The target was a ribonuclease III domain-containing protein from [Mycoplasma] cavipharyngis, possibly just one domain of it, and the binder was a 124-residue nanobody.

Target sequence: MNVTQKLRNFLNNLGLHHPNNLNYYLQAITHSSYTNEINSNYPSYDRLEFLGDDLVKKIISEHLFRLPNNLSEGDMSENMNKLIQESLIAKFAREIKLDQQILVGKSIQSLSYKTLSHCFKALIAAIYLDQKGEDFVRELINKTLLTRI

Starting nanobody: QVQLVESGGGLVQAGGSLRLSCAASRRTFGIYAMAWFRQAPGKEREFVAKIIWLDGSTTYGDSVKGRFTISRDKGKNTVYLQMDSLKPEDTAVYYCAADVTGRDGTGPEDYDYWGQGTQVTVSS

Backbone model:
């Protein structure tokens, strides 16, 4: 099964049945160790992760703000910090089987919390760009990170 | 938008060689694959070769396998087609194409952007 078909299957299992641009997702699963080992200038997930970090925080902020329990700013900040911890994001990356998709260099024997967390955020950005909006991104964050509150 | 600019076409004797270039201009995102197609008068566009940008893996049409080599400049979005052992039946307009959405195919419908083409004429 080639990389594109594997990506389509992964996205379908997430409930994303109509991807428009698989190249966003290929970029999202590409770690720089992979491209470095094959001497490729194909982009790694780093720029997507940058965008995805802001998207995750924005969506969590909105959710916390709208909770009926009237959280203080301090409580919102404390909840945000817990929800964006690399270990928690990495846990959900594994639960959605994102760890099975990441392209890493052959020297990488195990995936760190940082790598998994960054790839998850890159996936969020890829979905946002591909689907031209936040709807599916919110669904995914609701099913994963926001289950912890 | 991606703009594709081909160069290197011309007239060459049978048995000779020619090298085509295609530069992709302006991008905010990576290209998934680049390809060459060709079209002889009265014929449909025929797949020649493609290269997947991530890993450099290549695919060739049966009629050119062993004679043509597609490659890329690892530091740029530029693709090359080295054409060796040219035959009169290789005479065609050669088009560069880019797949930016990951269709990963060999049909013209699988490519998003096209160059204007460059003529290759192989004389006997």
């Amino acid at each position: 099964m080639n990389v594109t078909q594997k990506l389509r299957n992964f996205l379908n299992n997430l409930g994303l049945h109509h991807p428009n641009n698989l190249n966003y997702y290929l970029q999202a699963i590409t770690h720089s160790s992979y491209t470095n080992e094959i001497n490729s200038n194909y982009p790694s997930y780093d720029r997507l992760e940058f965008l995805g970090d802001d998207l995750v925080k924005k969506i969590i902020s909105e959710h916390l703000f709208r909770l009926p329990n009237n959280l203080s700013e301090g409580d919102m900040s404390e909840n945000m910090n817990k929800l964006i911890q690399e270990s928690l994001i990495a846990k959900f990356a594994r639960e959605i089987k994102l760890d099975q998709q990441i392209l890493v260099g052959k020297s990488i024997q195990s995936l760190s919390y940082k790598t998994l967390s960054h790839c998850f955020k890159a996936l969020i950005a890829a979905i946002y760009l591909d689907q031209k909006g936040e709807d599916f991104v919110r669904e995914l964050i609701n099913k994963t990170l926001l289950t912890r509150i | 938008q991606v703009q594709l600019v081909e160069s290197g076409g011309g007239l060459v004797q049978a048995g000779g060689s020619l090298r085509l270039s295609c530069a992709a201009s302006r991008r905010t995102f990576g290209i998934y694959a680049m390809a060459w197609f060709r079209q002889a008068p009265g014929k449909e566009r025929e797949f020649v070769a493609k290269i997947i940008w991530l890993d450099g893996s290549t695919t060739y049409g049966d009629s050119v396998k062993g004679r043509f080599t597609i490659s890329r400049d690892k530091g740029k979005n530029t693709v090359y087609l080295q054409m060796d052992s040219l035959k009169p039946e290789d005479t065609a307009v050669y088009y560069c194409a880019a797949d930016v959405t990951g269709r990963d195919g060999t049909g013209p419908e699988d490519y998003d952007y096209w160059g204007q083409g460059t003529q290759v004429t192989v004389s006997s």

The site on the target combined helical residues, including Thr4, Leu22, Asn23, Leu26 and Tyr34, with loop residues, including Asn2, Asn21 and the stretch from Asn39 to Pro43. Numbering is sequential along each chain and follows no antibody scheme.

Every structure and binding outcome described here was predicted by computation, not measured. Each mutant was made from and compared with the reference, the best design so far, which was initially the starting nanobody.

## Mutant 1: positions 53 and 104

Phenylalanine went in place of Trp53 in CDR2, and histidine in place of Asp104 in CDR3. Trp53 had hydrogen-bonded to the target's Asn41 and packed on its Tyr42, while Asp104 only grazed its Asn2 and Thr4.

The pair was predicted to impair binding and was dropped. Phe53 kept the Tyr42 contact and made a backbone hydrogen bond to the target's Ser40, but the Asn41 bond disappeared. His104 remained peripheral. Neither substitution could be singled out as the cause.

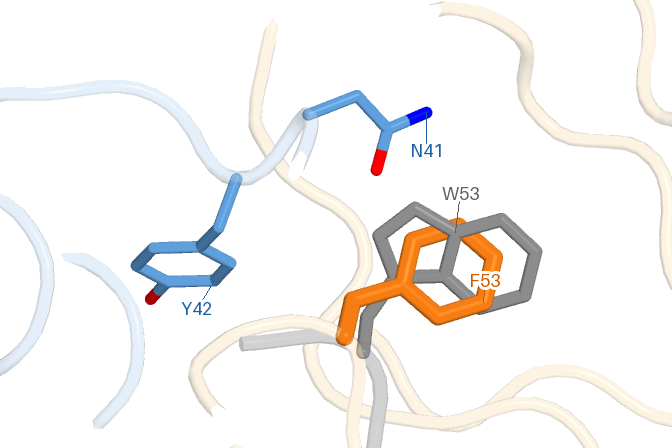
Phenylalanine in place of Trp53 near Asn41 and Tyr42, with the old side chain gray, the new one orange and target residues blue. Dashes in these pictures mark polar contacts in a single prediction; a bond that most other predictions lack is treated as absent in the text.

## Mutant 2: positions 29 and 53

This mutant had methionine in place of Phe29 in CDR1 and serine in place of Trp53. Phe29 had rested on the target's Tyr24, and Trp53 had engaged its Asn41 and Tyr42.

Predicted binding was stronger, and the mutant became the reference. The flexible Met29 reached the target's Gln27 as well as Tyr24. Ser53 gave up both tryptophan contacts for a backbone hydrogen bond to the target's Ser40. Evidently the large ring and its Asn41 bond were dispensable, though credit could not be divided.

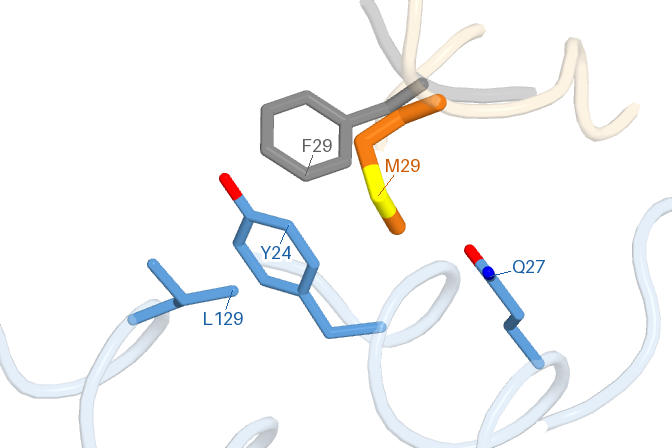
Methionine in place of Phe29, with the target's Tyr24, Gln27 and Leu129.

## Mutant 3: positions 32 and 104

Methionine was put in place of Tyr32 in CDR1, and asparagine in place of Asp104. Tyr32 had hydrogen-bonded to the target's Thr4 and packed on its Leu26. In this reference, Asp104 hydrogen-bonded to the target's Asn2.

These substitutions were predicted to diminish binding sharply and were discarded. Met32 still met Leu26, but both hydrogen bonds vanished, as did a backbone bond from the binder's Thr28 to the target's Arg47. Losing the ring, the negative charge or both may have loosened the hold near the target's N-terminus.

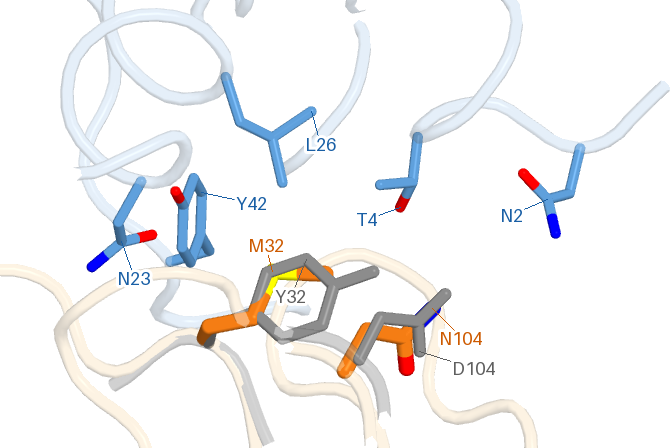
Methionine in place of Tyr32 and asparagine in place of Asp104, with the target's Asn2, Thr4, Asn23 and Leu26.

## Mutant 4: positions 31 and 102

The substitutions were leucine in place of Ile31 in CDR1 and phenylalanine in place of Gly102 in CDR3. Ile31 had brushed the target's Asn23 and Tyr42, and Gly102 its Thr4, Leu22 and Asn23.

Predicted binding was much weaker, so the reference stayed. Leu31 remained marginal, while Phe102 pressed against the target's Val3, Thr4, Leu7, Leu22, Asn23 and Leu26. The binder's Thr28, Tyr32 and Val100 all lost hydrogen bonds, suggesting that the new ring gained its contacts by displacing the surrounding loops.

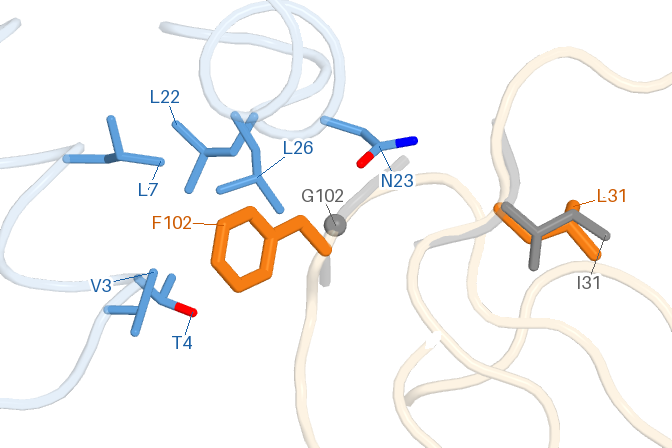
Phenylalanine in place of Gly102 and leucine in place of Ile31, with the target's Thr4, Leu7, Leu22, Asn23 and Leu26.

## Mutant 5: positions 31 and 32

Tryptophan went in place of Ile31 and phenylalanine in place of Tyr32. Ile31 had lain at the fringe of the target's Asn23 and Tyr42, while Tyr32 bonded to its Thr4 and leaned on its Leu26.

Together they were predicted to improve binding, and both were carried forward. Phe32 packed on Thr4, Asn23 and Leu26, suggesting that a nonpolar ring sufficed without the hydroxyl. Trp31 hardly touched the target. Elsewhere, the binder's Met29 shifted from the target's Tyr24 and Gln27 to Asn41, and its Ser53 met Tyr42.

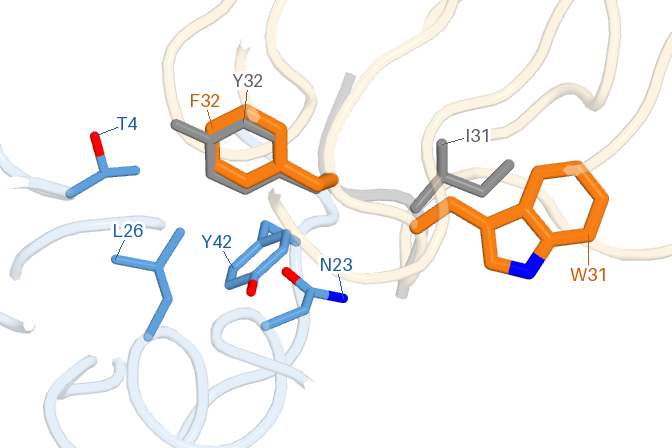
Phenylalanine in place of Tyr32 and tryptophan in place of Ile31, with the target's Thr4, Asn23, Leu26 and Tyr42.

## Mutant 6: position 101

The only substitution was proline in place of Thr101 in CDR3. The threonine had packed on the target's Asn21 and made backbone-to-backbone hydrogen bonds with its Leu22 and Asn23.

Proline was predicted to impair binding severely and was not kept. Pro101 retained those contacts, although the binder's Phe32 came off the target's Thr4. Proline's rigid ring may have strained the loop, but the contacts alone did not explain so large an effect.

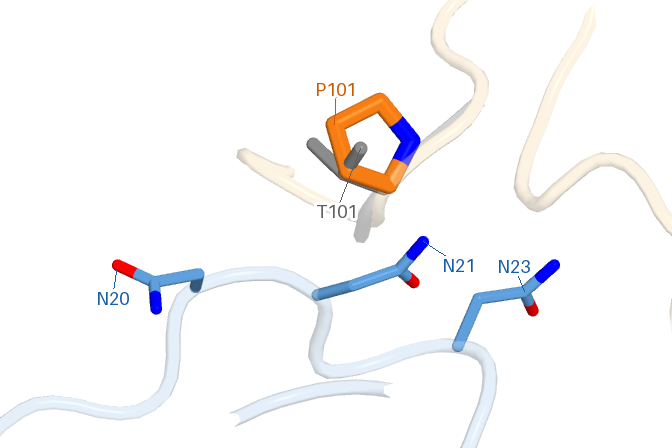
Proline in place of Thr101, with the target's Asn20, Asn21 and Asn23.

## Mutant 7: positions 101 and 104

Asparagine was placed at Thr101 and glutamine at Asp104. Thr101 had lain along the target's Asn21 to Asn23, and Asp104 now both hydrogen-bonded to and packed on its Thr4.

Predicted binding came out far weaker, leaving the reference unchanged. Yet the contacts survived, and Asn101 even added a hydrogen bond to Asn21, so they offered no explanation. Threonine's branched shape or aspartate's charge may have mattered.

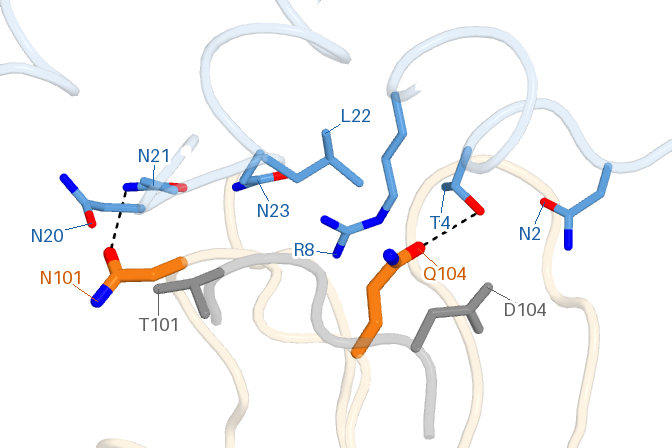
Asparagine in place of Thr101 and glutamine in place of Asp104, with the target's Asn2, Thr4, Asn21, Leu22 and Asn23.

## Mutant 8: positions 54 and 101

This mutant carried valine in place of Leu54 in CDR2 and glutamine in place of Thr101. Leu54 had nestled among the target's Leu26, Tyr34 and Tyr42, with a backbone hydrogen bond to its Ser40. Thr101 had paired with the backbone of the target's Leu22 and Asn23.

The combination was predicted to diminish binding and was set aside. Val54 kept the hydrophobic partners and added the target's Leu103, but neither it nor the binder's Ser53 bonded to Ser40. Gln101 lost the Leu22 bond. New packing elsewhere apparently did not make up for these backbone links.

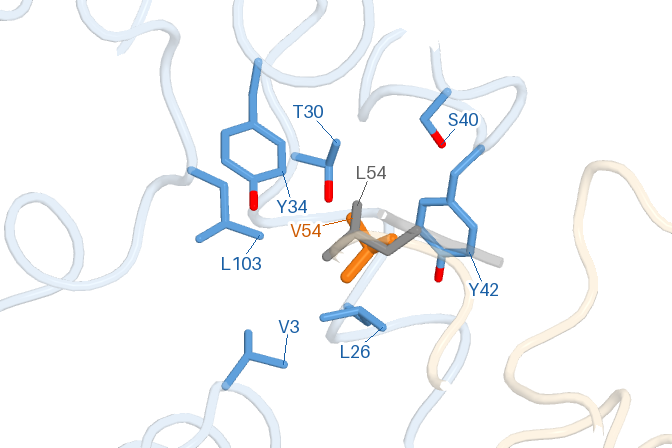
Valine in place of Leu54, with the target's Leu26, Tyr34, Ser40, Tyr42 and Leu103.

## Mutant 9: positions 30 and 53

Serine went in place of Gly30 in CDR1, and isoleucine in place of Ser53. Gly30 had made a backbone hydrogen bond to the target's Asn23. Ser53 had made one to the target's Ser40 and touched its Tyr42.

Predicted binding was essentially unchanged, and the reference was retained. Ser30 preserved the Asn23 bond, while Ile53 kept only the Tyr42 packing. New hydrogen bonds from the binder's framework residues Arg72 and Lys74 to the target's Asn41 may have offset the loss.

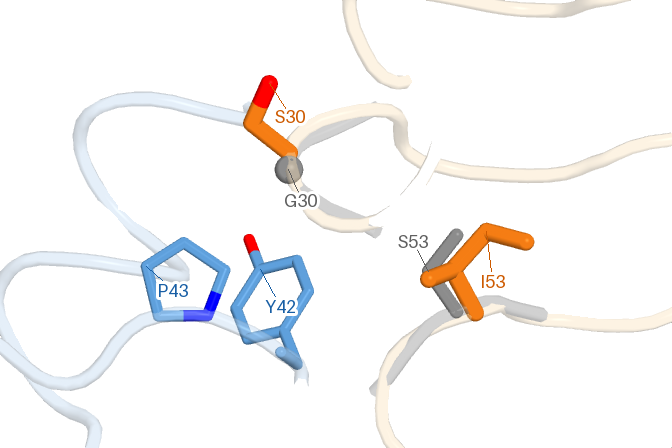
Serine in place of Gly30 and isoleucine in place of Ser53, with the target's Tyr42 and Pro43.

## Mutant 10: positions 54 and 102

The substitutions were phenylalanine in place of Leu54 and arginine in place of Gly102. Leu54 had sat against the target's Leu26, Tyr34 and Tyr42, and Gly102 had skimmed its Thr4, Arg8, Leu22 and Asn23.

Binding was predicted to be much weaker, and both were discarded. The complex could not be modelled with confidence, so no new contacts could be assigned. Added bulk at either position, or a positive charge near the target's Arg8, was a possible cause.

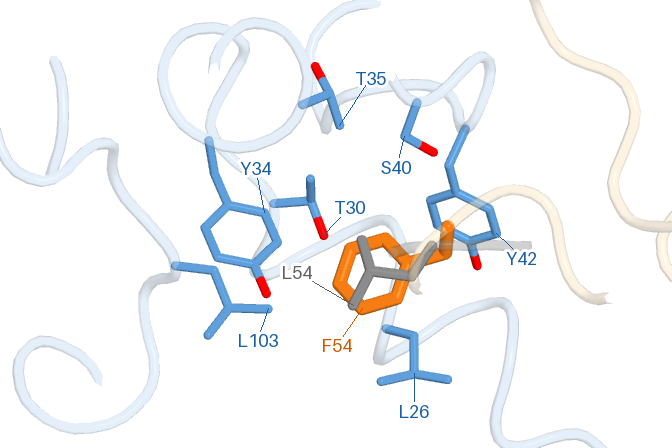
Phenylalanine in place of Leu54, with the target's Leu26, Tyr34, Ser40 and Tyr42.

## Mutant 11: position 102

Alanine was put in place of Gly102, which had made only glancing contact with the target's Thr4, Arg8, Leu22 and Asn23.

This substitution was predicted to boost binding and entered the reference. Ala102 packed on Leu22 and Asn23. Its methyl group probably filled a small gap and may have steadied the loop, whereas phenylalanine and arginine had likely been too large.

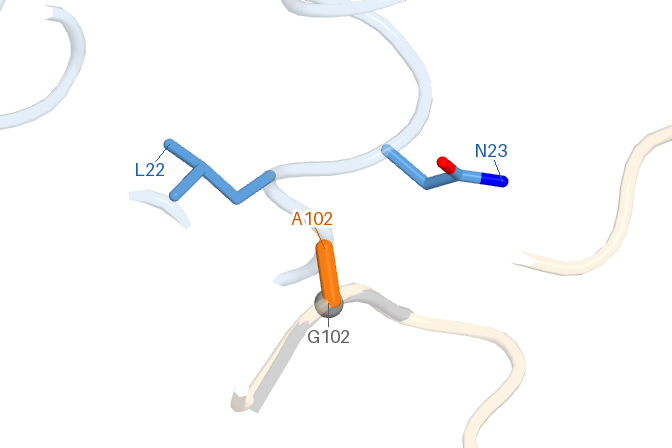
Alanine in place of Gly102, with the target's Leu22 and Asn23.

## Mutant 12: position 54

Phenylalanine in place of Leu54 was now tested alone. The leucine had packed on the target's Leu26, Tyr34, Tyr42 and Leu103, with its backbone bonded to Ser40.

Predicted binding was far weaker, and leucine stayed. Phe54 kept that packing and reached the target's Val3, but lost the Ser40 bond. The ring probably fitted this hydrophobic pocket only by shifting the CDR2 backbone.

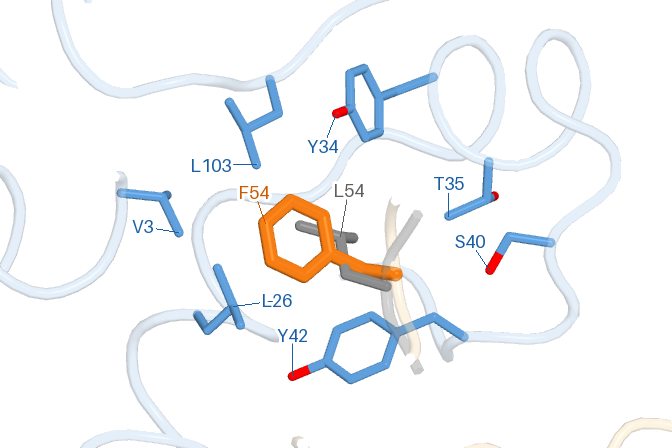
Phenylalanine in place of Leu54, with the target's Val3, Leu26, Tyr34, Ser40, Tyr42 and Leu103.

## Mutant 13: positions 29 and 54

Isoleucine went in place of Met29, which had touched the target's Asn41. Histidine went in place of Leu54, which had filled the pocket beside the target's Ser40.

The mutant was predicted to impair binding greatly and was dropped. Ile29 still met Asn41. His54 kept the Ser40 bond and added one to the target's Thr30, but lost contact with its Leu103. A polar ring may have suited the nonpolar pocket poorly, although Ile29 could have contributed.

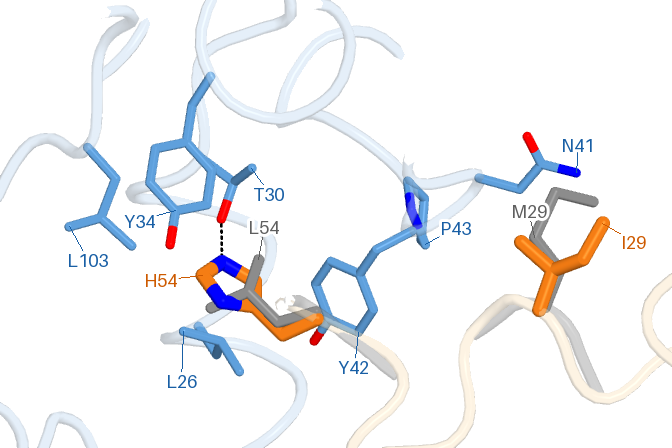
Histidine in place of Leu54 and isoleucine in place of Met29, with the target's Leu26, Thr30, Tyr34, Asn41 and Tyr42.

## Mutant 14: positions 29 and 30

Aspartate was introduced in place of both Met29 and Gly30. Met29 had rested on the target's Asn41, and the Gly30 backbone had bonded to its Asn23.

Stronger binding was predicted, making this the reference. Both contacts persisted, Asp30 also packed on the target's Pro43, and the binder's Lys74 hydrogen-bonded to the backbone of the target's Asn39. Short polar side chains may have suited this polar edge, though no salt bridge appeared and neither aspartate was tested alone.

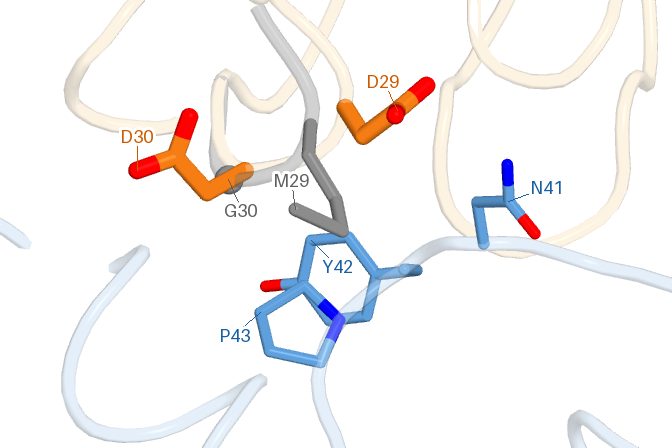
Aspartate in place of Gly30 and of Met29, with the target's Asn41, Tyr42 and Pro43.

## Mutant 15: positions 31 and 54

This mutant had phenylalanine in place of Trp31 and isoleucine in place of Leu54. Trp31 had grazed the target's Asn23 and Tyr42, while Leu54 engaged its Leu26, Tyr34, Ser40 and Tyr42.

The pair was predicted to diminish binding and was not retained. Both new residues reproduced the old contacts. The binder's Arg27 gained a bond to the backbone of the target's Asn41, while its Asp30 left Pro43. A subtle change in side-chain fit or loop shape may have been responsible.

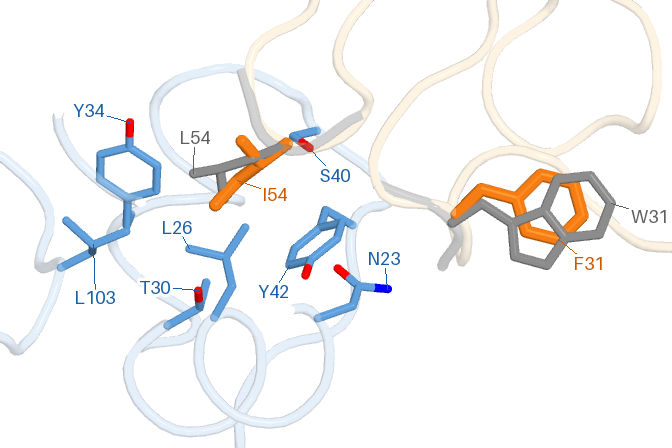
Isoleucine in place of Leu54 and phenylalanine in place of Trp31, with the target's Asn23, Leu26, Tyr34, Ser40 and Tyr42.

## Mutant 16: position 31

Isoleucine in place of Trp31 restored the starting residue. The tryptophan had only brushed the target's Asn23 and Tyr42.

Predicted binding was weaker, so tryptophan remained. Ile31 made no lasting contact with the target, and the binder's Val100 lost its backbone hydrogen bond to Asn23. Tryptophan may therefore have acted indirectly, by supporting the binding loops.

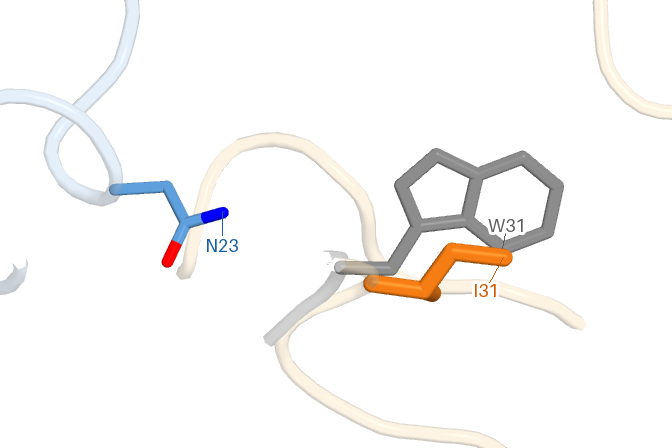
Isoleucine in place of Trp31, with the target's Asn23.

## Mutant 17: position 101

Proline in place of Thr101 was tried on the current reference, where the threonine still packed on the target's Asn21 and paired with the backbone of its Leu22 and Asn23.

It was predicted to impair binding markedly and was discarded. Pro101 kept the Asn21 and Leu22 contacts but lost the Asn23 bond, and the binder's Asp30 came off the target's Pro43. As in mutant 6, proline's constrained backbone probably fitted this stretch poorly.

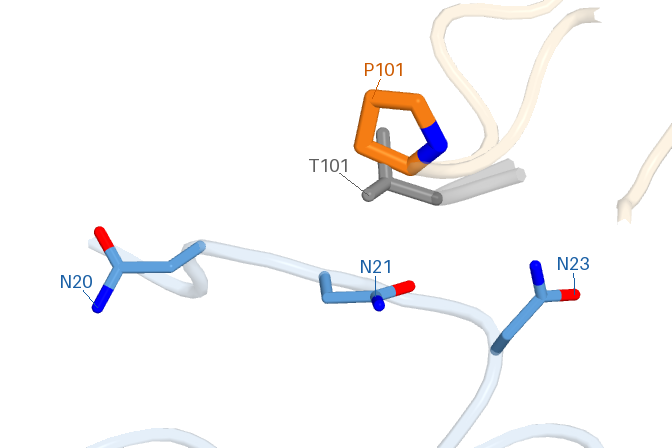
Proline in place of Thr101, with the target's Asn20, Asn21 and Asn23.

## The resulting design

The best design overall was mutant 14, which differed from the start in having Asp29, Asp30, Trp31, Phe32, Ser53 and Ala102. Its predicted binding was far stronger than the starting nanobody's, and its interface was modelled with confidence.

Final sequence: QVQLVESGGGLVQAGGSLRLSCAASRRTDDWFAMAWFRQAPGKEREFVAKIISLDGSTTYGDSVKGRFTISRDKGKNTVYLQMDSLKPEDTAVYYCAADVTARDGTGPEDYDYWGQGTQVTVSS

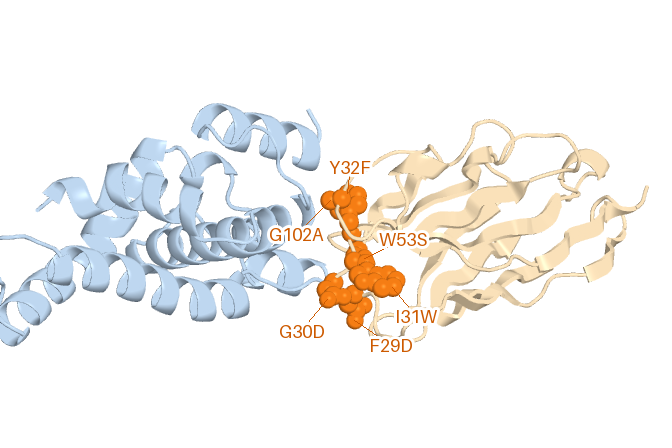
The whole final complex, with the target pale blue, the binder pale orange and the side chains that differ from the start as orange spheres.

## What the predictions favored

The predictions favored leucine at binder position 54, packed among the target's Leu26, Tyr34 and Tyr42 with its backbone bonded to Ser40. In CDR3 they favored Thr101 and a small Ala102 against the target's Asn21 to Asn23, with the Val100 backbone bonded to Asn23. Asp104 lay beside the target's Asn2 and Thr4, and every mutant that replaced it had weaker predicted binding, though each carried a second substitution.

In CDR1, the favored arrangement was an aromatic ring at position 32 over the target's Thr4 and Leu26, with tryptophan at 31 as a likely support. Aspartates at 29 and 30, a small serine at 53 and the framework Lys74 lined the target's loop from Asn39 to Pro43.

The predictions disfavored proline at binder position 101 and phenylalanine at 54. On the less direct evidence of paired substitutions, they also disfavored other replacements at those positions and bulky residues at 102. Extra contacts were no guarantee of stronger predicted binding, especially when they came at the cost of backbone hydrogen bonds to the target's Leu22, Asn23 or Ser40.